A binder for this Neocarzinostatin family protein from Streptomyces has to find a grip on a chain rich in alanine, threonine and serine. Such small side chains offer little surface to bury, and any polar group that gets covered needs a partner to replace the water it loses. All structures and effects described here come from computation, and none has been measured.

Target sequence: MKDLITRSRIAKLAASGAAVAATVLLATPASAATAISVTPSSGLSDGQTVTVSGSGYTPGAAVNVGECASATLCSNDVKFLTADANGAISTTLAVKKTFVAKDWSTGQDVTVDCAAAGTQCNVTAWEQTTGNTVQNISFN

Starting minibinder, 67 residues: QFFFFFKSPKELLAAYQRAFFEMKAYYLRRRAAGGEGFSEEEEKEFYEYMKMIVKKMEKYEKLAAQQ

Each step mutates the template, meaning the best design so far. Target residues are always labelled as such, and all others belong to the binder.

Step 1 makes F2→I in the N-terminal loop, with F20→K and Y27→F in helix 1. The starting design has no reliable placement on the target, so the old residues have no assignable contacts. The set weakens predicted binding and is dropped. The variant cannot be placed reliably either, leaving the loss unexplained.

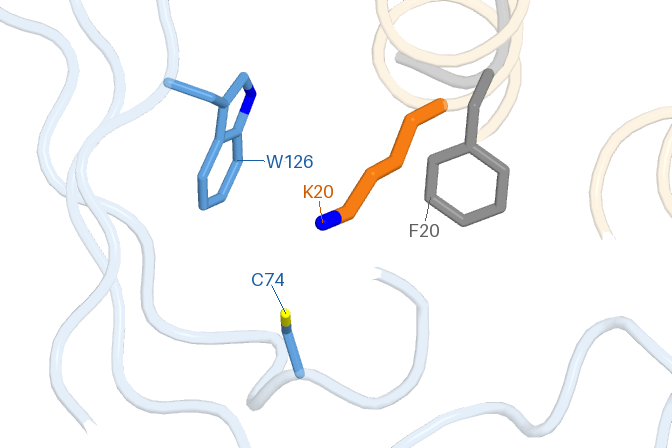
F20→K near target C74 and W126, with the old binder laid onto the new pose, the old side chain gray, the new one orange and target residues blue. The close-ups each come from a single predicted structure, whose polar contacts are dashed; the text goes by what most predictions agree on, which may be fewer bonds.

Step 2 pairs F3→L in the loop with M23→E in helix 1, again without known partners. The change is predicted to be neutral for binding. No definite binding mode emerges, and the template stays.

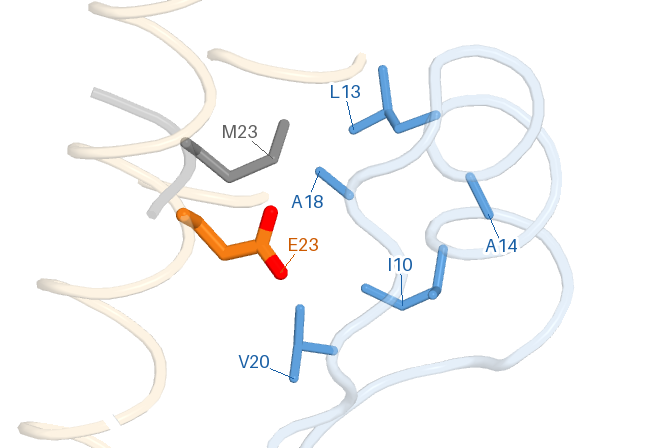
M23→E with target I10, L13 and A14.

Step 3 puts A19→M and E22→L into helix 1 of the same unplaced design. By prediction, this is probably a neutral change, and it is not kept. The extra hydrophobic surface does not settle the binder onto the target.

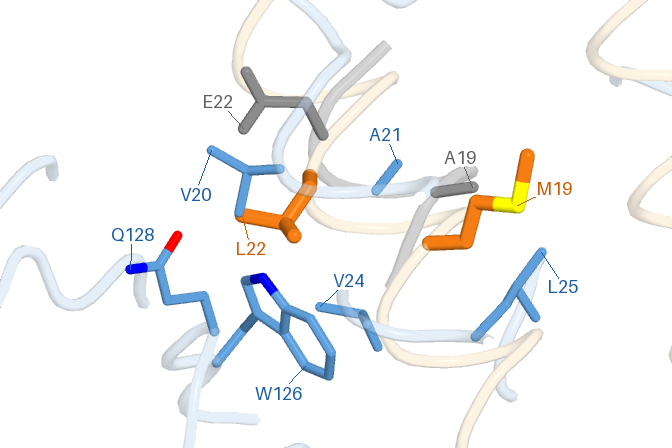
E22→L and A19→M near target V20, V24, W126 and Q128.

Step 4 combines F21→D in helix 1, E36→L in the connecting loop, and E41→R and E58→Y in helix 2. In this binder, they do not appreciably alter predicted binding. The placement remains uncertain, and the starting design is still the template.

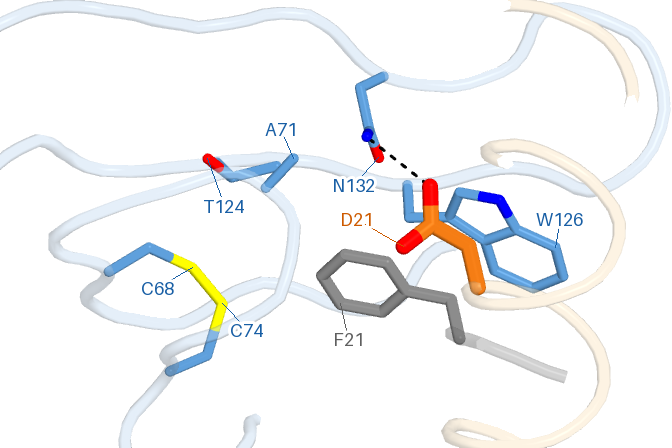
F21→D among target A71, C74, T124, W126 and N132.

Step 5 makes Q17→T and R30→Q in helix 1 and S39→T in the connecting loop, none with established contacts. The trio improves predicted binding and becomes the template. The complex now has a credible arrangement: T17 grazes target W126 and N132, Q30 hydrogen-bonds to target R9, and T39 has no lasting partner. Removing a positive charge near the target's arginine may help, but no mutation is tested alone.

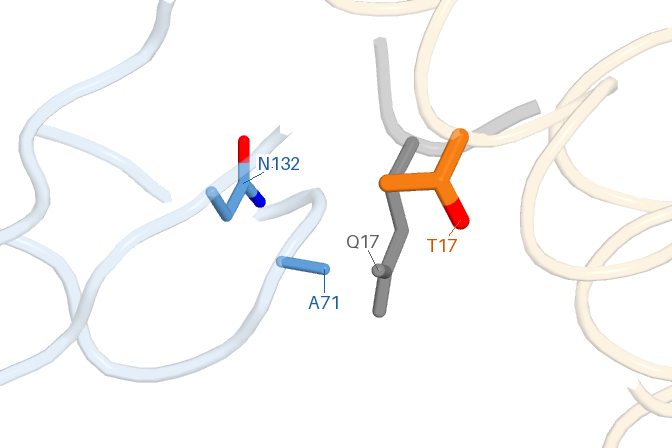
Q17→T beside target A71 and N132.

Step 6 makes R18→E, F20→W, M23→E and Q30→E in helix 1. R18 brushes target V24, W126, Q128 and G131, while F20 rests on target T72 and W104. M23 lies against target L13 and A14, and Q30 bonds to target R9. The change hurts predicted binding badly and is discarded. The defined placement disappears, perhaps because the larger ring does not fit or because three added carboxylates are costly to bury together.

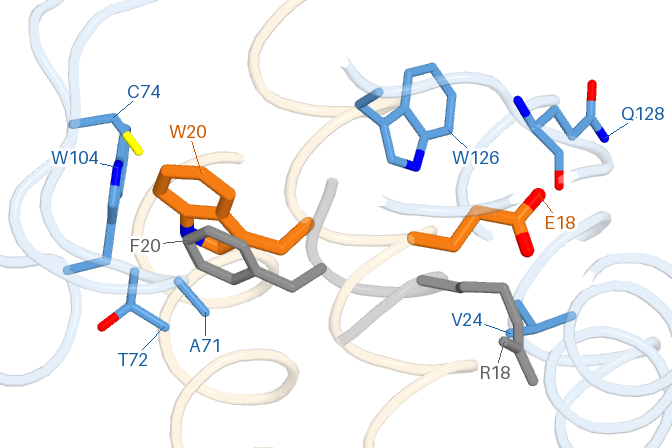
R18→E and F20→W with target V24, T72, W104 and W126.

Step 7 makes R29→K in helix 1 and Y47→H in helix 2. R29 leans on target F80, and Y47 covers target W104, T106 and G107, with a hydrogen bond to that threonine's backbone. The pair is probably neutral for modelled binding, so the template stands. Both replacements keep the packing partners, and the loss of the hydrogen bond suggests that it contributes little.

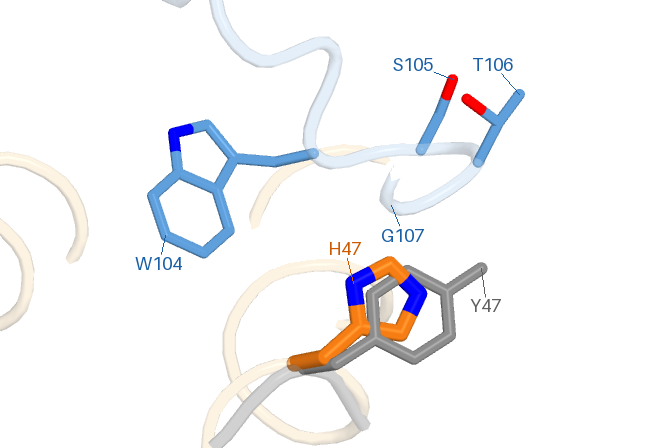
Y47→H against target W104, T106 and G107.

Step 8 tries A15→M, F21→L and Y47→F. A15 has no regular partner, F21 sits against target A71, W126 and N132, and Y47 is as just described. In this binder, the mutations leave predicted binding about level and are not kept. M15 reaches target A21 and V24, L21 retains only target W126, and F47 meets target K102, W104 and G107. Elsewhere, K24 and L28 settle on target W104 and R18 bonds to the backbone of target T129, while F38 leaves target R9. Gains and losses may cancel.

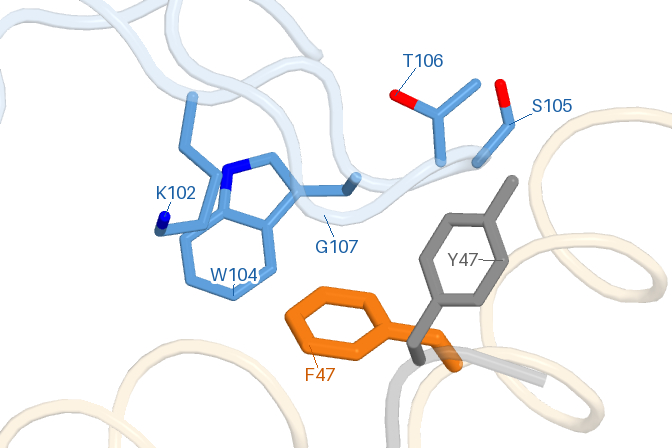
Y47→F near target K102, W104 and G107.

Step 9 makes E22→V and A25→H in helix 1 and M50→N in helix 2. E22 contacts target W126 and Q128, A25 just reaches target N64 and F80, and M50 lies on target W104. The set weakens predicted binding and is dropped, with no dependable placement left. Histidine may crowd position 25, or asparagine may be a poor substitute for methionine against an indole ring.

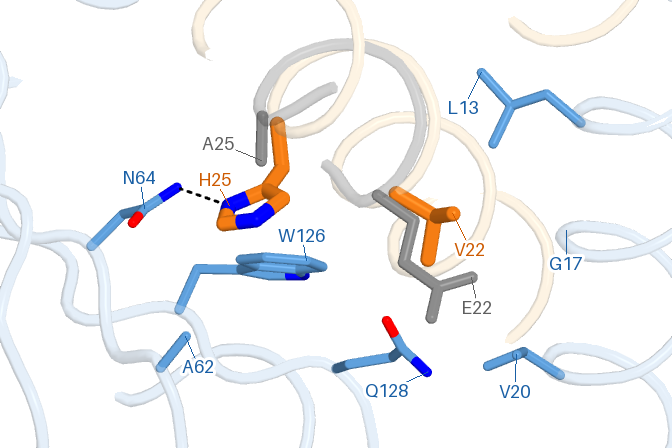
E22→V and A25→H with target N64, W126 and Q128.

Step 10 makes L28→F in helix 1 and G37→P in the connecting loop. L28 nestles against target N76, V78 and F80, and the G37 backbone hydrogen-bonds to target R9. The change is neutral for computed binding, and the template is retained. Both positions keep their contacts, and E36 adds packing and a backbone bond to target R9. Position 28 apparently has room for a ring without needing one.

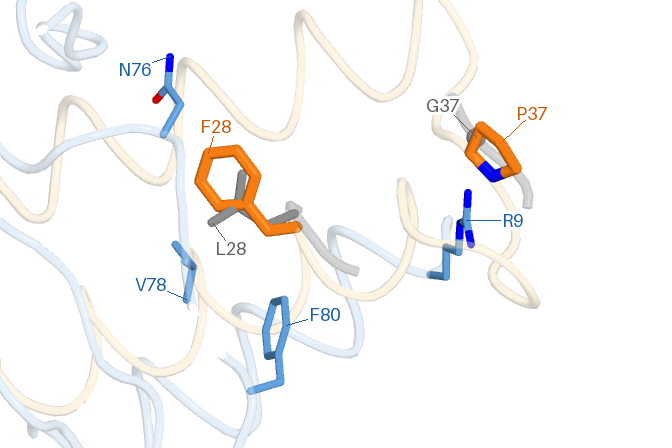
L28→F and G37→P with target R9, N76, V78 and F80.

Step 11 replaces three aromatics through F21→D, Y26→N and F38→V. F21 touches target A71, W126 and N132, Y26 in helix 1 touches target L13, and F38 in the loop touches target R9 and I10. The prediction is a much worse binder, which is set aside. It has no reliable placement. A carboxylate pressed against target W126 is a plausible cause, although the other two mutations may share the blame.

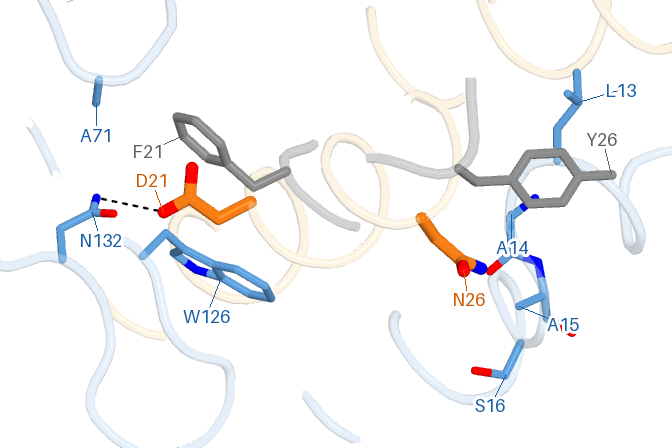
F21→D and Y26→N near target L13, A71, W126 and N132.

Step 12 makes F5→I, at a loop position without a stable contact, and Y26→I, which faces target L13. In this binder, the pair makes little difference to predicted binding and is not adopted. I26 still meets target L13, and R18 gains a bond to the backbone of target Q128. An aliphatic side chain seems to serve as well as a ring here.

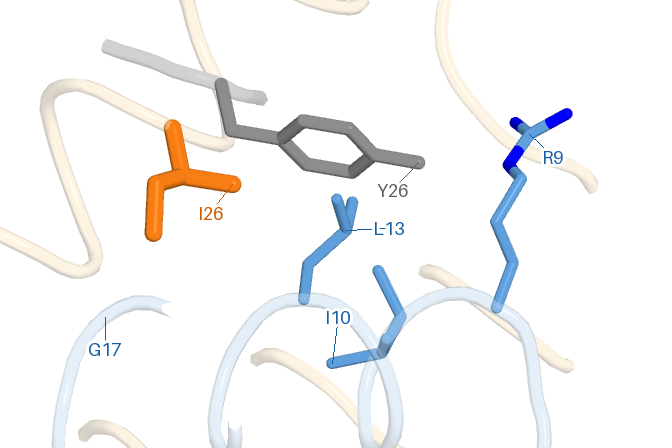
Y26→I beside target R9, I10 and L13.

Step 13 combines K7→R, M23→E and A33→K. Loop residue K7 lies on target L25, M23 lies on target L13 and A14, and A33 in helix 1 has no steady partner. The set has essentially no effect on predicted binding, so the template stays. The binder shifts, with R7 and K33 unengaged, E23 in a salt bridge with target R9, and R18 bonded to the backbone of target Q128. These links may merely offset the losses, as Y26 leaves target L13, and E36 and G37 release target R9.

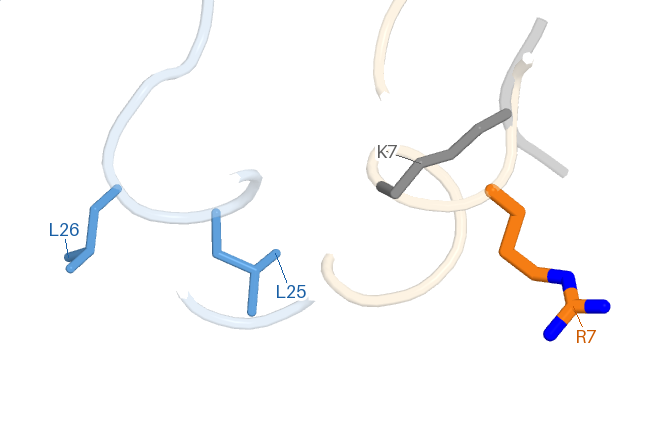
K7→R near target L25 and L26.

Step 14 makes F3→L and K10→A at unengaged positions, plus F46→H and Y47→I in helix 2. F46 contacts target I10 and W104, and Y47 spans target W104, T106 and G107. The change helps predicted binding, and all four mutations carry forward. Of the new residues, only I47 holds a contact, with target W104. The binder moves so that Y27 meets target K102, K51 meets target T106 and V54 meets target W104, while E36, G37 and F38 let go of target R9. Smaller side chains at 46 and 47 may permit this reseating.

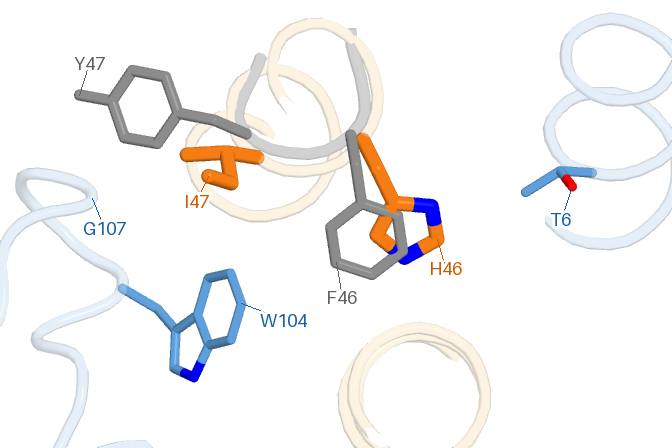
Y47→I and F46→H near target T6, W104 and G107, with the old binder laid onto the new pose.

Step 15 makes A19→E and K24→F in helix 1. A19 touches target I10, and K24 only skims target C74 and W104. The result is predicted to be a better binder and becomes the template. E19 has no persistent contact, whereas F24 fits against target C74, V78, W104 and W126. As the binder adjusts, R18 meets target G131, and F21 gains target T124 and a backbone hydrogen bond to target W126. Exchanging a charge for a ring in this hydrophobic patch is the likeliest reason, though the two mutations are not separated.

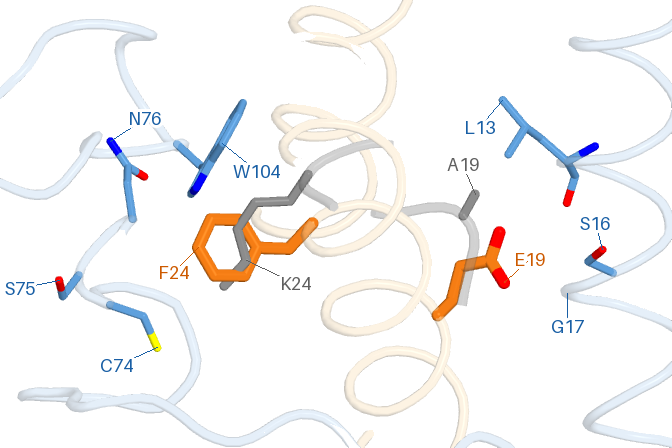
K24→F and A19→E with target L13, C74, N76 and W104.

Step 16 makes A25→T and Y27→F. A25 lightly touches target N64, F80 and W126, and Y27 rests on target K102 and W104. In this binder, the pair boosts predicted binding and is carried forward. T25 hydrogen-bonds to target N64 and W126 and packs against target F80, while F27 keeps the tyrosine's partners. The binder shifts and F21 loses its backbone bond. Threonine's hydroxyl and methyl plausibly suit this partly polar spot, but F27 may contribute too.

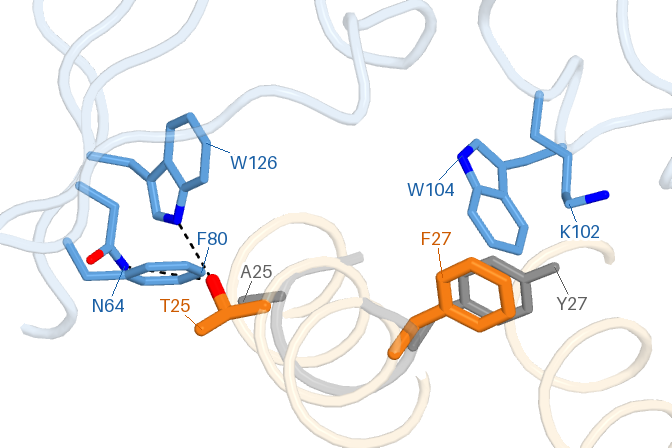
A25→T and Y27→F with target N64, F80, K102, W104 and W126.

Step 17 makes F5→Y, F6→Q and L28→V. F5 grazes target L25, F6 has no regular partner, and L28 contacts target N76, V78 and F80. The set has no clear effect on predicted binding and is not kept. Y5 and Q6 are unengaged, V28 retains target V78 and F80, and a shift takes V54 off target S105. The two hydrophobic partners may be what matters at position 28.

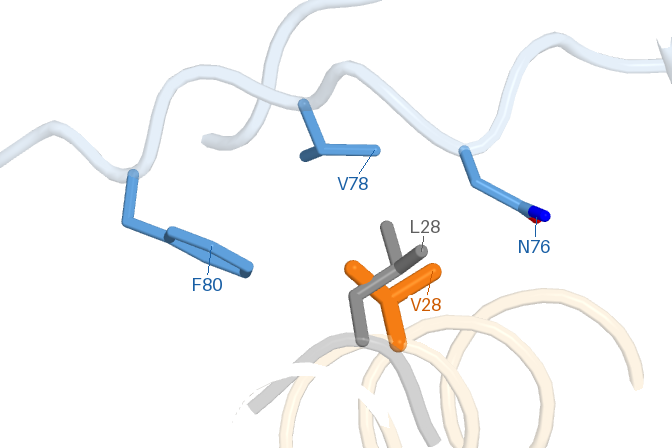
L28→V against target N76, V78 and F80.

Step 18 makes F4→I in the loop, T17→N and E19→P in helix 1, and E45→Q in helix 2. Only T17 has even a light contact, with target N132. The change severely hurts predicted binding and is rejected. The variant has no trustworthy placement, and the old contacts hardly explain why. Proline may distort the helix that carries much of the interface, since it lacks a backbone NH.

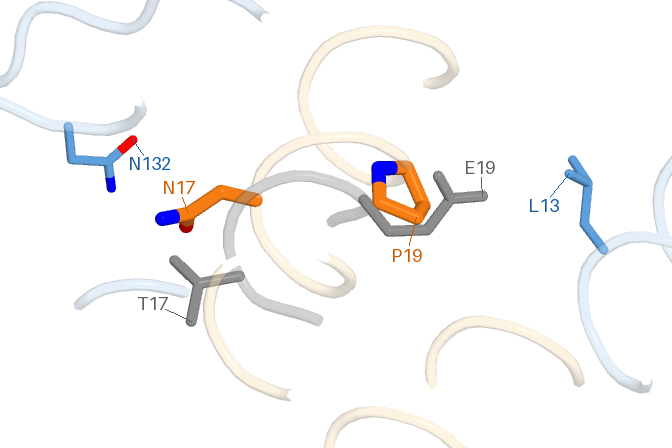
T17→N and E19→P near target L13 and N132, with the variant laid onto the template's pose.

Step 19 makes K7→R and T25→D. K7 lies along target V24 and L25, and T25 bonds to target N64 and W126 while touching target F80. The prediction is a worse binder, so the template stays. Both new residues keep those partners, and D25 also packs against target W126, but F21 loses target T124 and E22 loses target Q128. The hydrogen bonds may not repay the cost of stripping water from a carboxylate.

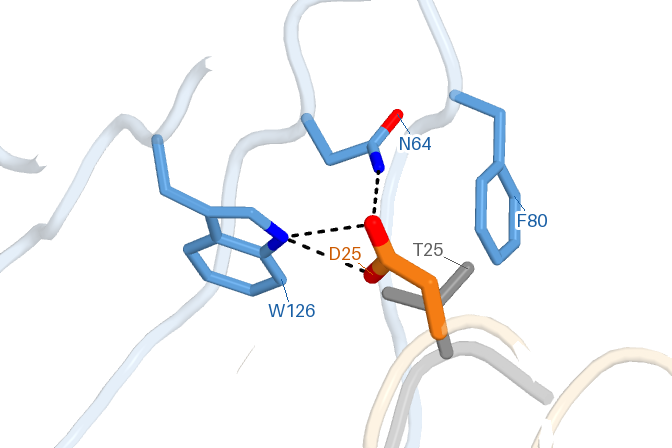
T25→D among target N64, F80 and W126.

The best design overall comes from step 16. It carries the mutations of steps 5, 14, 15 and 16, has a confidently modelled interface, and is predicted to bind far better than the start.

Final sequence: QFLFFFKSPAELLAAYTREFFEMFTYFLRQRAAGGEGFTEEEEKEHIEYMKMIVKKMEKYEKLAAQQ

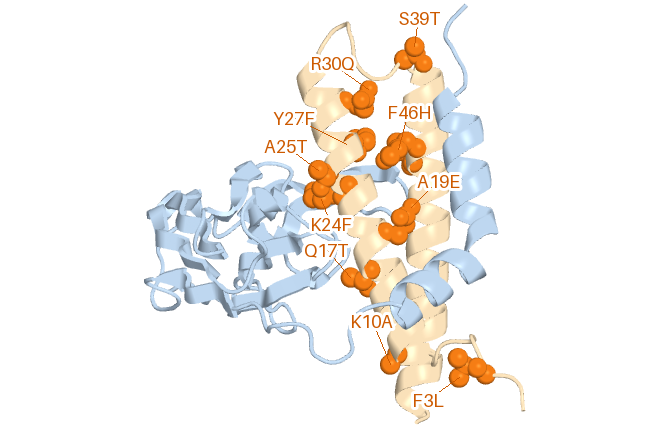
The whole final complex, with the target pale blue, the binder pale orange and side chains that differ from the start as orange spheres.

The predictions favor an aromatic face on helix 1 that covers target W104 and W126. F20 and F27 meet the first tryptophan, F21 meets the second, and F24 touches both along with target C74 and V78. Position 25 appears to want a small, uncharged hydrogen-bonding residue, with threonine reaching target N64 and W126. Position 28 accepts hydrophobic side chains of several sizes against target V78 and F80, and position 29 takes arginine or lysine.

On helix 2, the favored design sets nonpolar M50, V54 and M57 across target W104 and T72, with K51 against target S105 and T106 and side chains smaller than the originals at 46 and 47. K7, A15, R18, E22 and Y49 supply further packing, while bonds to target R9 appear dispensable. The predictions argue against proline within helix 1, aspartate at 21 or 25, histidine at 25 and a short polar residue at 50, although each warning rests on mutations made alongside others.